Q: This is a computed complex between a small designed protein and its target, a DUF86 domain-containing protein from Actinomyces, possibly just one domain of it.
Target sequence: MRLTAYQLCQEALLHCERARRYAERDLSDPVVVDAIALRMAAMIDVLHRLPDSVRQECFGDEWGDIWGMRNRIVHGYMTVDPRVITLTVQQDLAQVEHEVRCWMQDHAQ
Starting design, a 66-residue minibinder: SRSDRIVELQQERGRKREELRASGASRERIREAMKEINDFAAKALSPDPDEQDEGIEGMEEALRRA

Structure prediction before any mutation:
Amino acid sequence: MRLTAYQLCQEALLHCERARRYAERDLSDPVVVDAIALRMAAMIDVLHRLPDSVRQECFGDEWGDIWGMRNRIVHGYMTVDPRVITLTVQQDLAQVEHEVRCWMQDHAQ
Amino acid sequence: SRSDRIVELQQERGRKREELRASGASRERIREAMKEINDFAAKALSPDPDEQDEGIEGMEEALRRA
């Protein structure tokens, strides 16, 4: 049996939590920036495994933008200016987290 | 600088989303209102300077209209 949609959401949130914690460290250290990028990409990769209907409920038409962000992260485009990655965690990743938590609340059993 | 402008626009994008959420807009309404802004934000983060400029200009216009 594969992970359920709910379990995939739980796994995604673990990556999100780590990204958020790493964002509290010294961002002038490129290892920290790379770790944040890795966790953001991992979160999105987990969400890619969700059934299409669940992704539509969580993100609507924004999934393409979220997947595009993952591709820019993997190709190193998000690490040039630490202020950009900071805002990405604070705003975009936080919004993704919010949508996932809303879905989980609606489907808690 | 271009980096500074991108940072400023990303902050404004975040404020707009928070404003909509605080006003009680539904998740679907927020997605719809933010879609164009978010599309240009993605372009602004491209390694291609021409695409970056397109993204920056598009964000400015889209945020103004919103």
How does the starting design sit?

A: Two binder helices do most of the work. On helix 1, D4 forms a salt bridge with target R83, V7 rests against R83 and L87, Q11 covers L87, Q10 makes a backbone hydrogen bond to Q91, R13 pairs with D92, and R17 and R21 reach Q95. On helix 2, R27 and R31 both pair with E99, R31 also spans C58 to E62, K35 pairs with D65, and N38 hydrogen-bonds to E62. D39 is the oddity, an acid close to acidic D65. P47, in a loop, touches Y77. All of this, structures and binding effects alike, is inferred by computation and not observed in an experiment, so whether any design truly binds is unknown. The starting design is the first current lead, and any mutant predicted to bind better replaces it.

Q: Take S3R, Q11E and N38F together. What do the old residues do?

A: S3 sits loosely near D81 and R83, Q11 covers L87, and N38 hydrogen-bonds to E62. For this mutant, predicted binding is greatly reduced, and the lead stays. The model finds no dependable placement, so there are no new contacts to interpret and no way to tell which substitution is responsible.

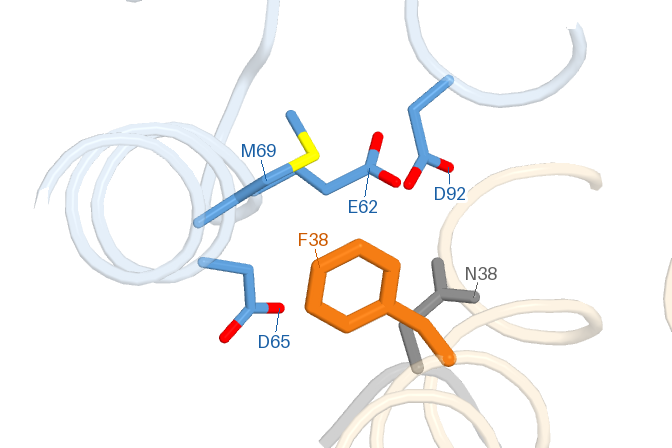
N38F, with target residues E62, D65, M69 and D92; the old side chain is gray, the new one orange and the target's residues blue. The close-ups each come from a single predicted structure, whose polar contacts are dashed; the text follows the consensus of the predictions, so the two can differ.

Q: What about Q11E alone, at the residue that covers L87?

A: Predicted binding is reduced. E11 still touches L87, but elsewhere R31 loses its hydrogen bond to the backbone of F59 and its contact with G60, and K35 loses its salt bridge with D65. A likely reason is that a charged side chain suits greasy L87 less well than a neutral one. The starting design remains the lead.

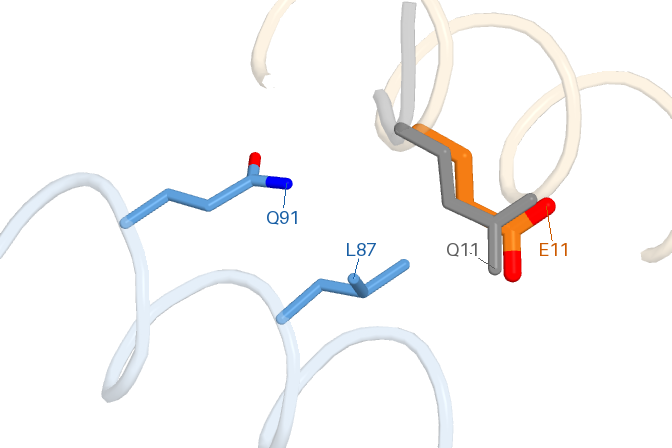
Q11E, with target residues L87 and Q91.

Q: Next, R17M, R21N and D39V. Two of these residues meet Q95, don't they?

A: Yes: R17 lies against Q95 and R21 hydrogen-bonds to it, while D39 is the acid near D65. Predicted binding falls a long way, and the lead is unchanged. M17 only grazes Q91, N21 touches nothing lasting, and V39 has slight contact with D65. K35 also loses its salt bridge with D65. Perhaps the shorter or uncharged side chains give up polar contact, though the three effects can't be separated.

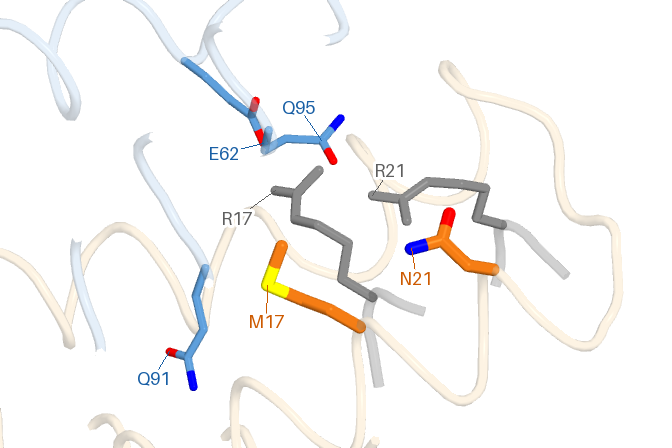
R17M and R21N, with target residues E62, Q91 and Q95.

Q: Now D4A, I6V and R31Q.

A: D4 holds the salt bridge with R83, I6 lightly touches V84, and R31 pairs with E99 while hydrogen-bonding to the backbone of C58 and F59. This mutant's predicted binding is much reduced, so nothing carries forward. No reliable pose emerges. Removing charge at both D4 and R31 may be the trouble, since each faces an opposite charge.

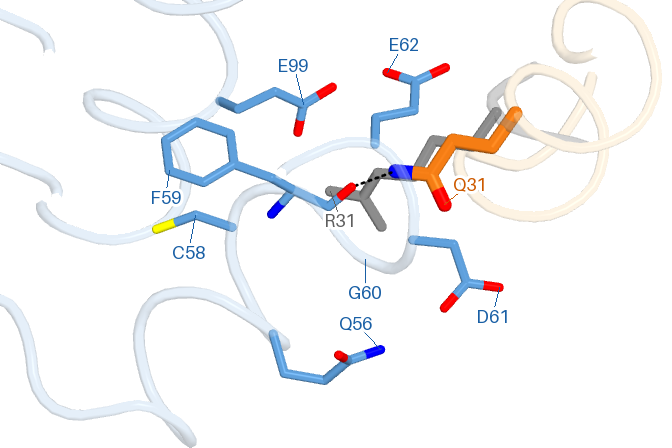
R31Q, with target residues Q56, C58, F59, G60, D61, E62 and E99.

Q: Does Q11E fare differently alongside D39F and L45F?

A: Here Q11 covers L87, D39 sits near D65, and L45 has light contact with R72, Y77, M78 and V84. Predicted binding is again reduced relative to the current lead. F45 presses more firmly on M78 and V84, but F39 hardly meets D65, and K35 loses its salt bridge there. Q11E is unfavorable by itself, which may account for part of the result; the other two substitutions remain unresolved.

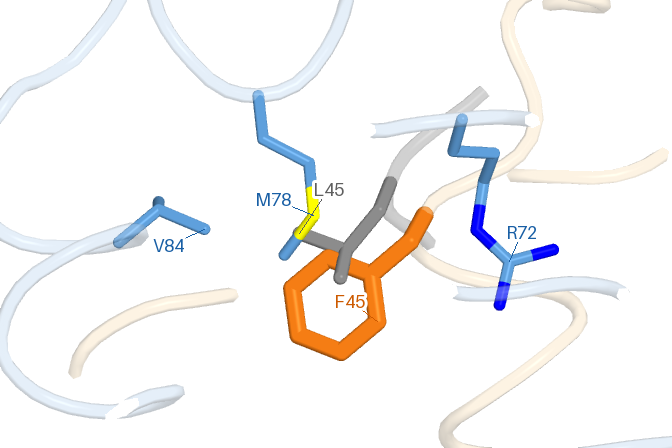
L45F, with target residues R72, M78 and V84.

Q: Consider three arginines at once: R13Y, R27H and R31W.

A: R13 pairs with D92, R27 with E99 while touching C102, and R31 with E99 while reaching C58 to E62. The outcome is a large drop in predicted binding, and the lead holds. The binder also moves to a different pose: Y13 now meets V31 and D34, H27 meets M78 and T79, and W31 lies among L38, A41, I73, V74 and Y77. Losing positive charges that faced D92 and E99 plausibly weakens the original arrangement.

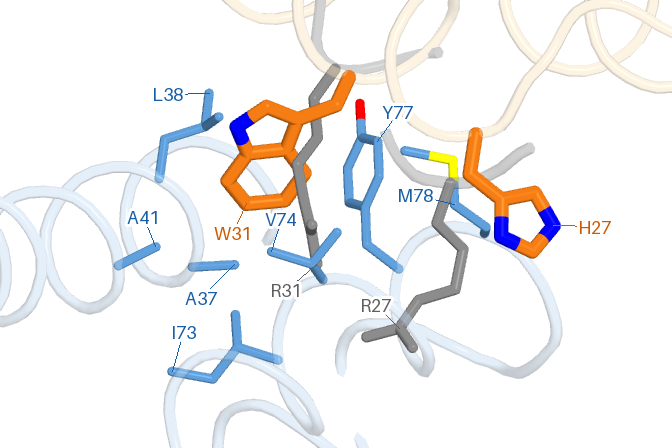
R31W and R27H, with the old binder laid onto the new pose and target residues A37, L38, A41, I73, V74, Y77 and M78.

Q: And Q11N, G14S and L45D?

A: Q11 covers L87, G14 comes near Q91, and L45 lightly touches R72, Y77, M78 and V84. Predicted binding is reduced by a wide margin, leaving the lead in place. The mutant has no trustworthy pose. An acid at position 45 would be a poor match for M78 and V84, which is one possible reason among three substitutions.

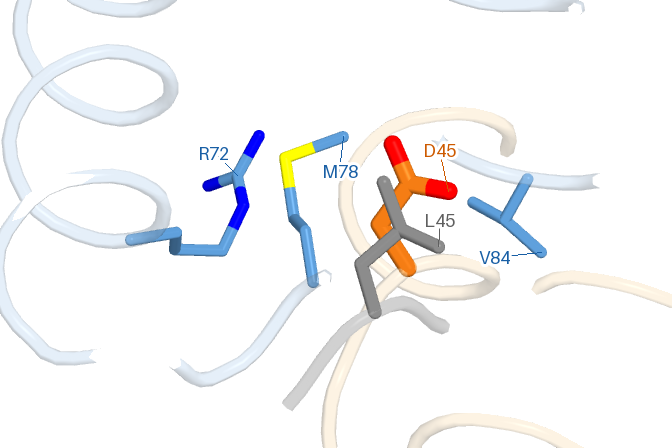
L45D, with target residues R72, M78 and V84.

Q: What if L45 becomes tyrosine, with nothing else altered?

A: L45Y replaces a side chain with only light contacts. Predicted binding is reduced all the same. Y45 gains fuller contact with M78 and V84 and a hydrogen bond to T88, while R31 loses contact with G60 and N38 loses its hydrogen bond to E62. Those losses may offset the gains, but the contacts don't settle it. The starting design still leads.

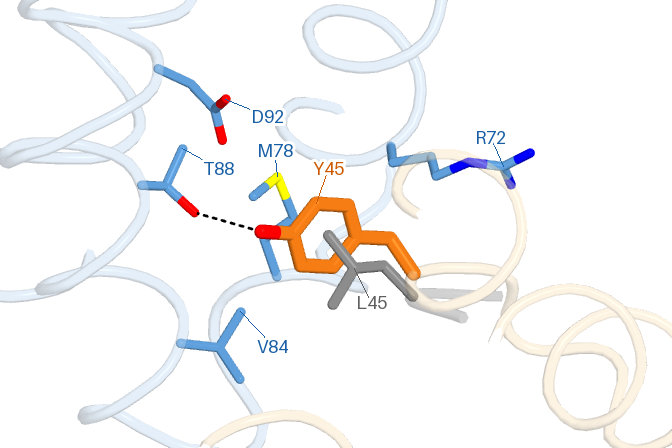
L45Y, with target residues R72, M78, V84, T88 and D92.

Q: Next come S3R, A42I and P47S.

A: S3 is loosely placed near D81 and R83, A42 just reaches R72, and P47 touches Y77. Predicted binding is improved, so this mutant becomes the current lead and all three substitutions carry forward. R3 forms a salt bridge with D81. I42 fills space against D65, G68 and M69 and adds a backbone hydrogen bond to R72, whereas S47 makes no lasting contact. R31 now pairs with E62 and L45 leans on R72, though N38 loses its hydrogen bond to E62. Opposite charge at D81 and a larger greasy side chain near M69 probably help, but the shares are unknown.

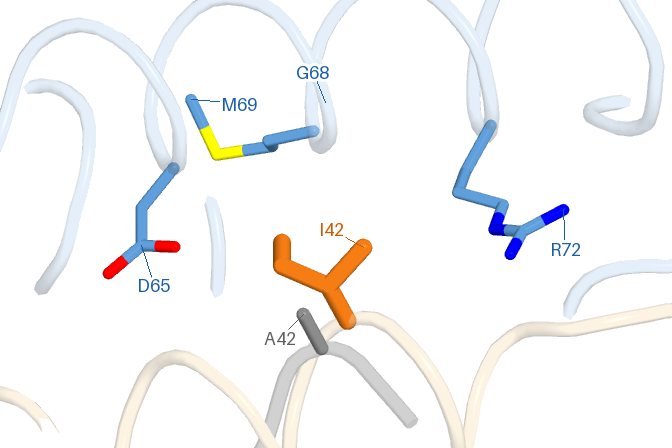
A42I, with target residues D65, G68, M69 and R72.

Q: With R3 now paired to D81, what does R3Y do?

A: As a single substitution, it leaves predicted binding reduced. Y3 has no shortage of contacts: it hydrogen-bonds to the backbone of Y77 and touches V80, D81 and V84, and L45 gains contacts too. What disappears is the salt bridge, which suggests that positive charge beside D81 matters more than added surface. R3 stays in the lead.

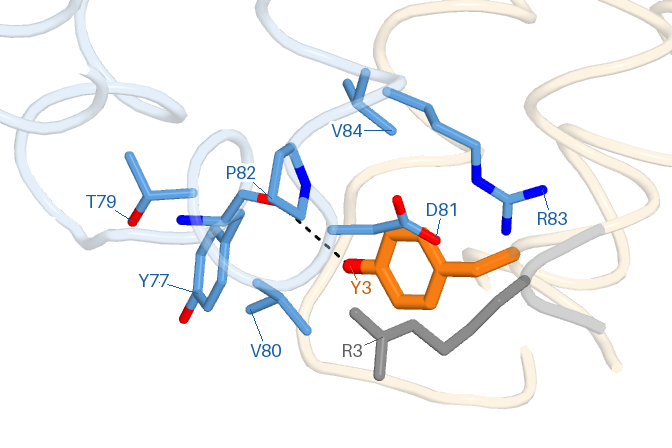
R3Y, with target residues Y77, T79, V80, D81, P82, R83 and V84.

Q: N38F and L45Y return, now on this lead and joined by G55A.

A: In this background N38 only skims E62 and D65, L45 rests on R72, and G55, on helix 3, doesn't touch the target. Predicted binding is improved, and all three substitutions join the lead. F38 settles against D65, I66 and M69. Y45 contacts M69, R72, I73, V80, V84 and T88, and hydrogen-bonds to T88. Aromatic bulk beside these greasy residues is the likely benefit. A55 still touches nothing on the target, so its part is unclear. L45Y looked unfavorable alone on the starting design, so its value seems to depend on its surroundings.

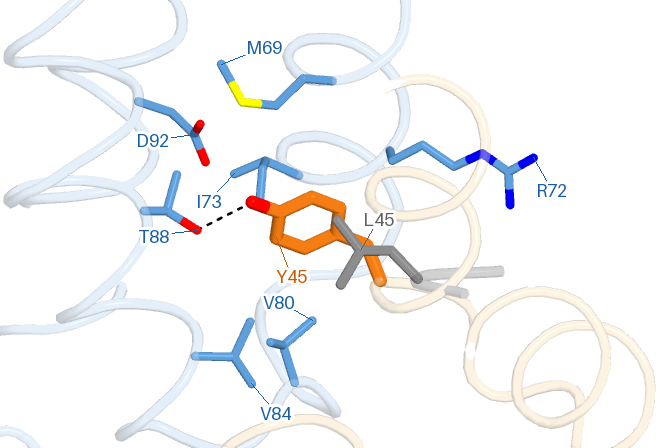
L45Y, with target residues M69, R72, I73, V80, V84, T88 and D92.

Q: How about R31L, F38L and D39N on that lead?

A: R31 pairs with E99 and hydrogen-bonds to the backbone of C58 and F59, F38 covers D65, I66 and M69, and D39 remains near D65. Predicted binding is far lower, and the lead is kept. The model gives no dependable pose. Leucine at 31 can't replace arginine's charge, a plausible contributor, but the substitutions aren't separated.

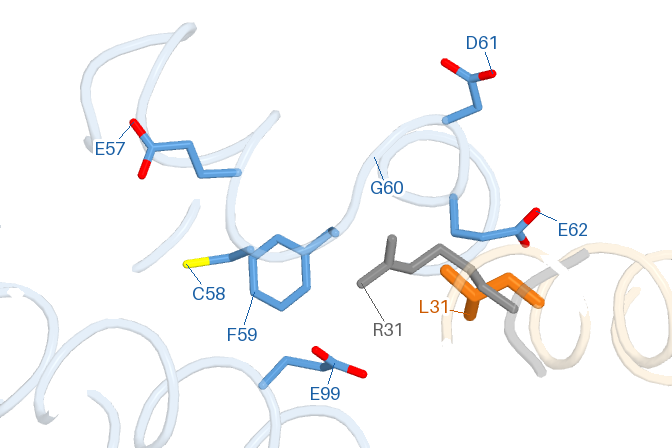
R31L, with target residues E57, C58, F59, G60, D61, E62 and E99.

Q: Then Q10Y, where the old residue offers a backbone hydrogen bond to Q91?

A: Predicted binding is improved, and because Q10Y is the only substitution, the gain is its own. Y10 keeps the backbone bond and adds contact with V84 and L87, where an aromatic ring suits greasy neighbors. R13 gains a hydrogen bond to Q91, while R17 and R21 lose their contacts with E62 and Q95. Y10 joins the current lead.

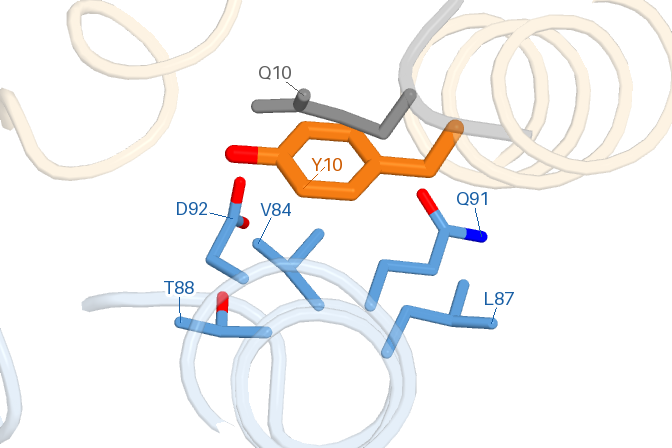
Q10Y, with target residues V84, L87, T88, Q91 and D92.

Q: What about R3F, Y45F and E51D?

A: R3 pairs with D81, Y45 combines broad contact with a hydrogen bond to T88, and E51, on helix 3, pairs with R72. Predicted binding is reduced, so the lead stands. F3 touches V80, D81 and V84, and F45 keeps its surroundings but not the hydrogen bond. D51 no longer reaches R72, and R27 regains E99. Each substitution gives up a polar or charged link, which together could explain the drop.

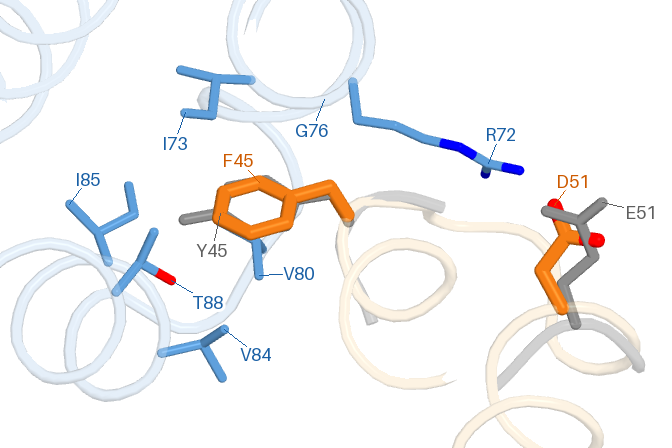
Y45F and E51D, with target residues R72, I73, G76, V80, V84, I85 and T88.

Q: And R3L, R31M and D39Q?

A: R3 pairs with D81, R31 now pairs with E62, and D39 still sits by D65. Predicted binding drops sharply, with no change of lead. L3 and M31 keep only faint contacts, and Q39 has none that last. R27 does regain its salt bridge with E99. Losing two positive charges that face acids is the likeliest cause.

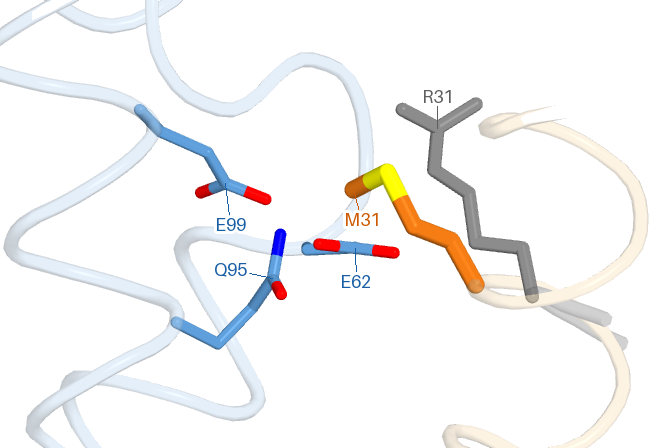
R31M, with target residues E62, Q95 and E99.

Q: Consider Y10F, Q11H and G14S.

A: Y10 touches V84 and L87 and keeps its backbone bond to Q91, Q11 covers L87, and G14 lies near Q91. Predicted binding is reduced, and the lead is retained. Yet F10 and H11 preserve those contacts, S14 gains contact with Q91, and R27 pairs with E99 again. Only Y45's contact with I85 is lost, so the contacts don't really explain the result.

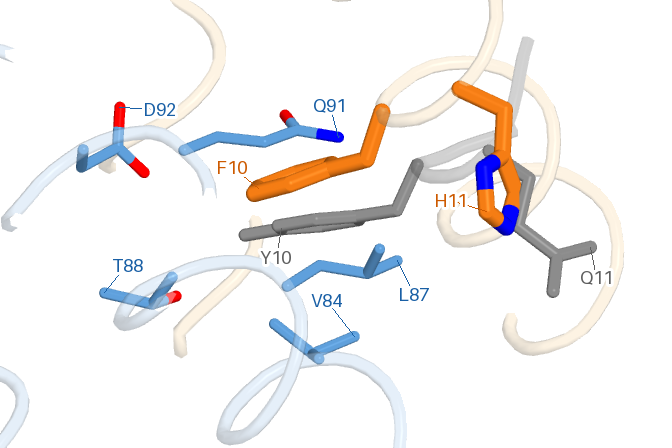
Y10F and Q11H, with target residues V84, L87, T88, Q91 and D92.

Q: Which design is the overall best, then?

A: It is the lead set by Q10Y, carrying S3R, Q10Y, N38F, A42I, L45Y, P47S and G55A. Its predicted binding is greatly improved over the starting design.
Final design: SRRDRIVELYQERGRKREELRASGASRERIREAMKEIFDFAIKAYSSDPDEQDEAIEGMEEALRRA

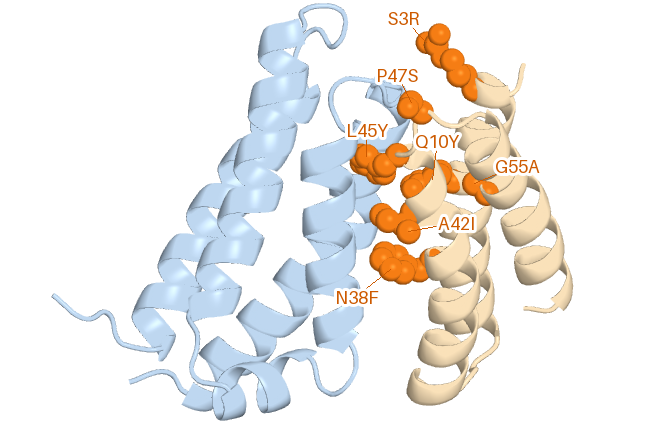
The whole final complex, with the target pale blue, the binder pale orange, and side chains that differ from the start shown as orange spheres.

Q: What does this target want from a binder?

A: The predictions favor positive charge against its acids: R3 at D81, R13 at D92, R31 at E62 and K35 at D65. The case for R3 is clearest, since R3Y alone is unfavorable. Every replacement of R31 does much worse, though always in company. D4 and E51 supply the opposite charge for R83 and R72.

Between these charges, the target favors greasy or aromatic surface. Y10 covers V84 and L87, and its benefit is isolated. F38 and I42 sit near M69, and Y45 spans R72 to T88; their support comes from combinations, and Y45 appears to need the right background.

What to avoid is trading a charge pair for mere bulk, or placing an acid at position 11, over L87. Q11 is best left alone, as none of its tested replacements helps. D39 also seems worth keeping despite its acidic neighbor D65: every mutant that changes it is predicted to do worse, but never by that change alone, and the contacts don't say why.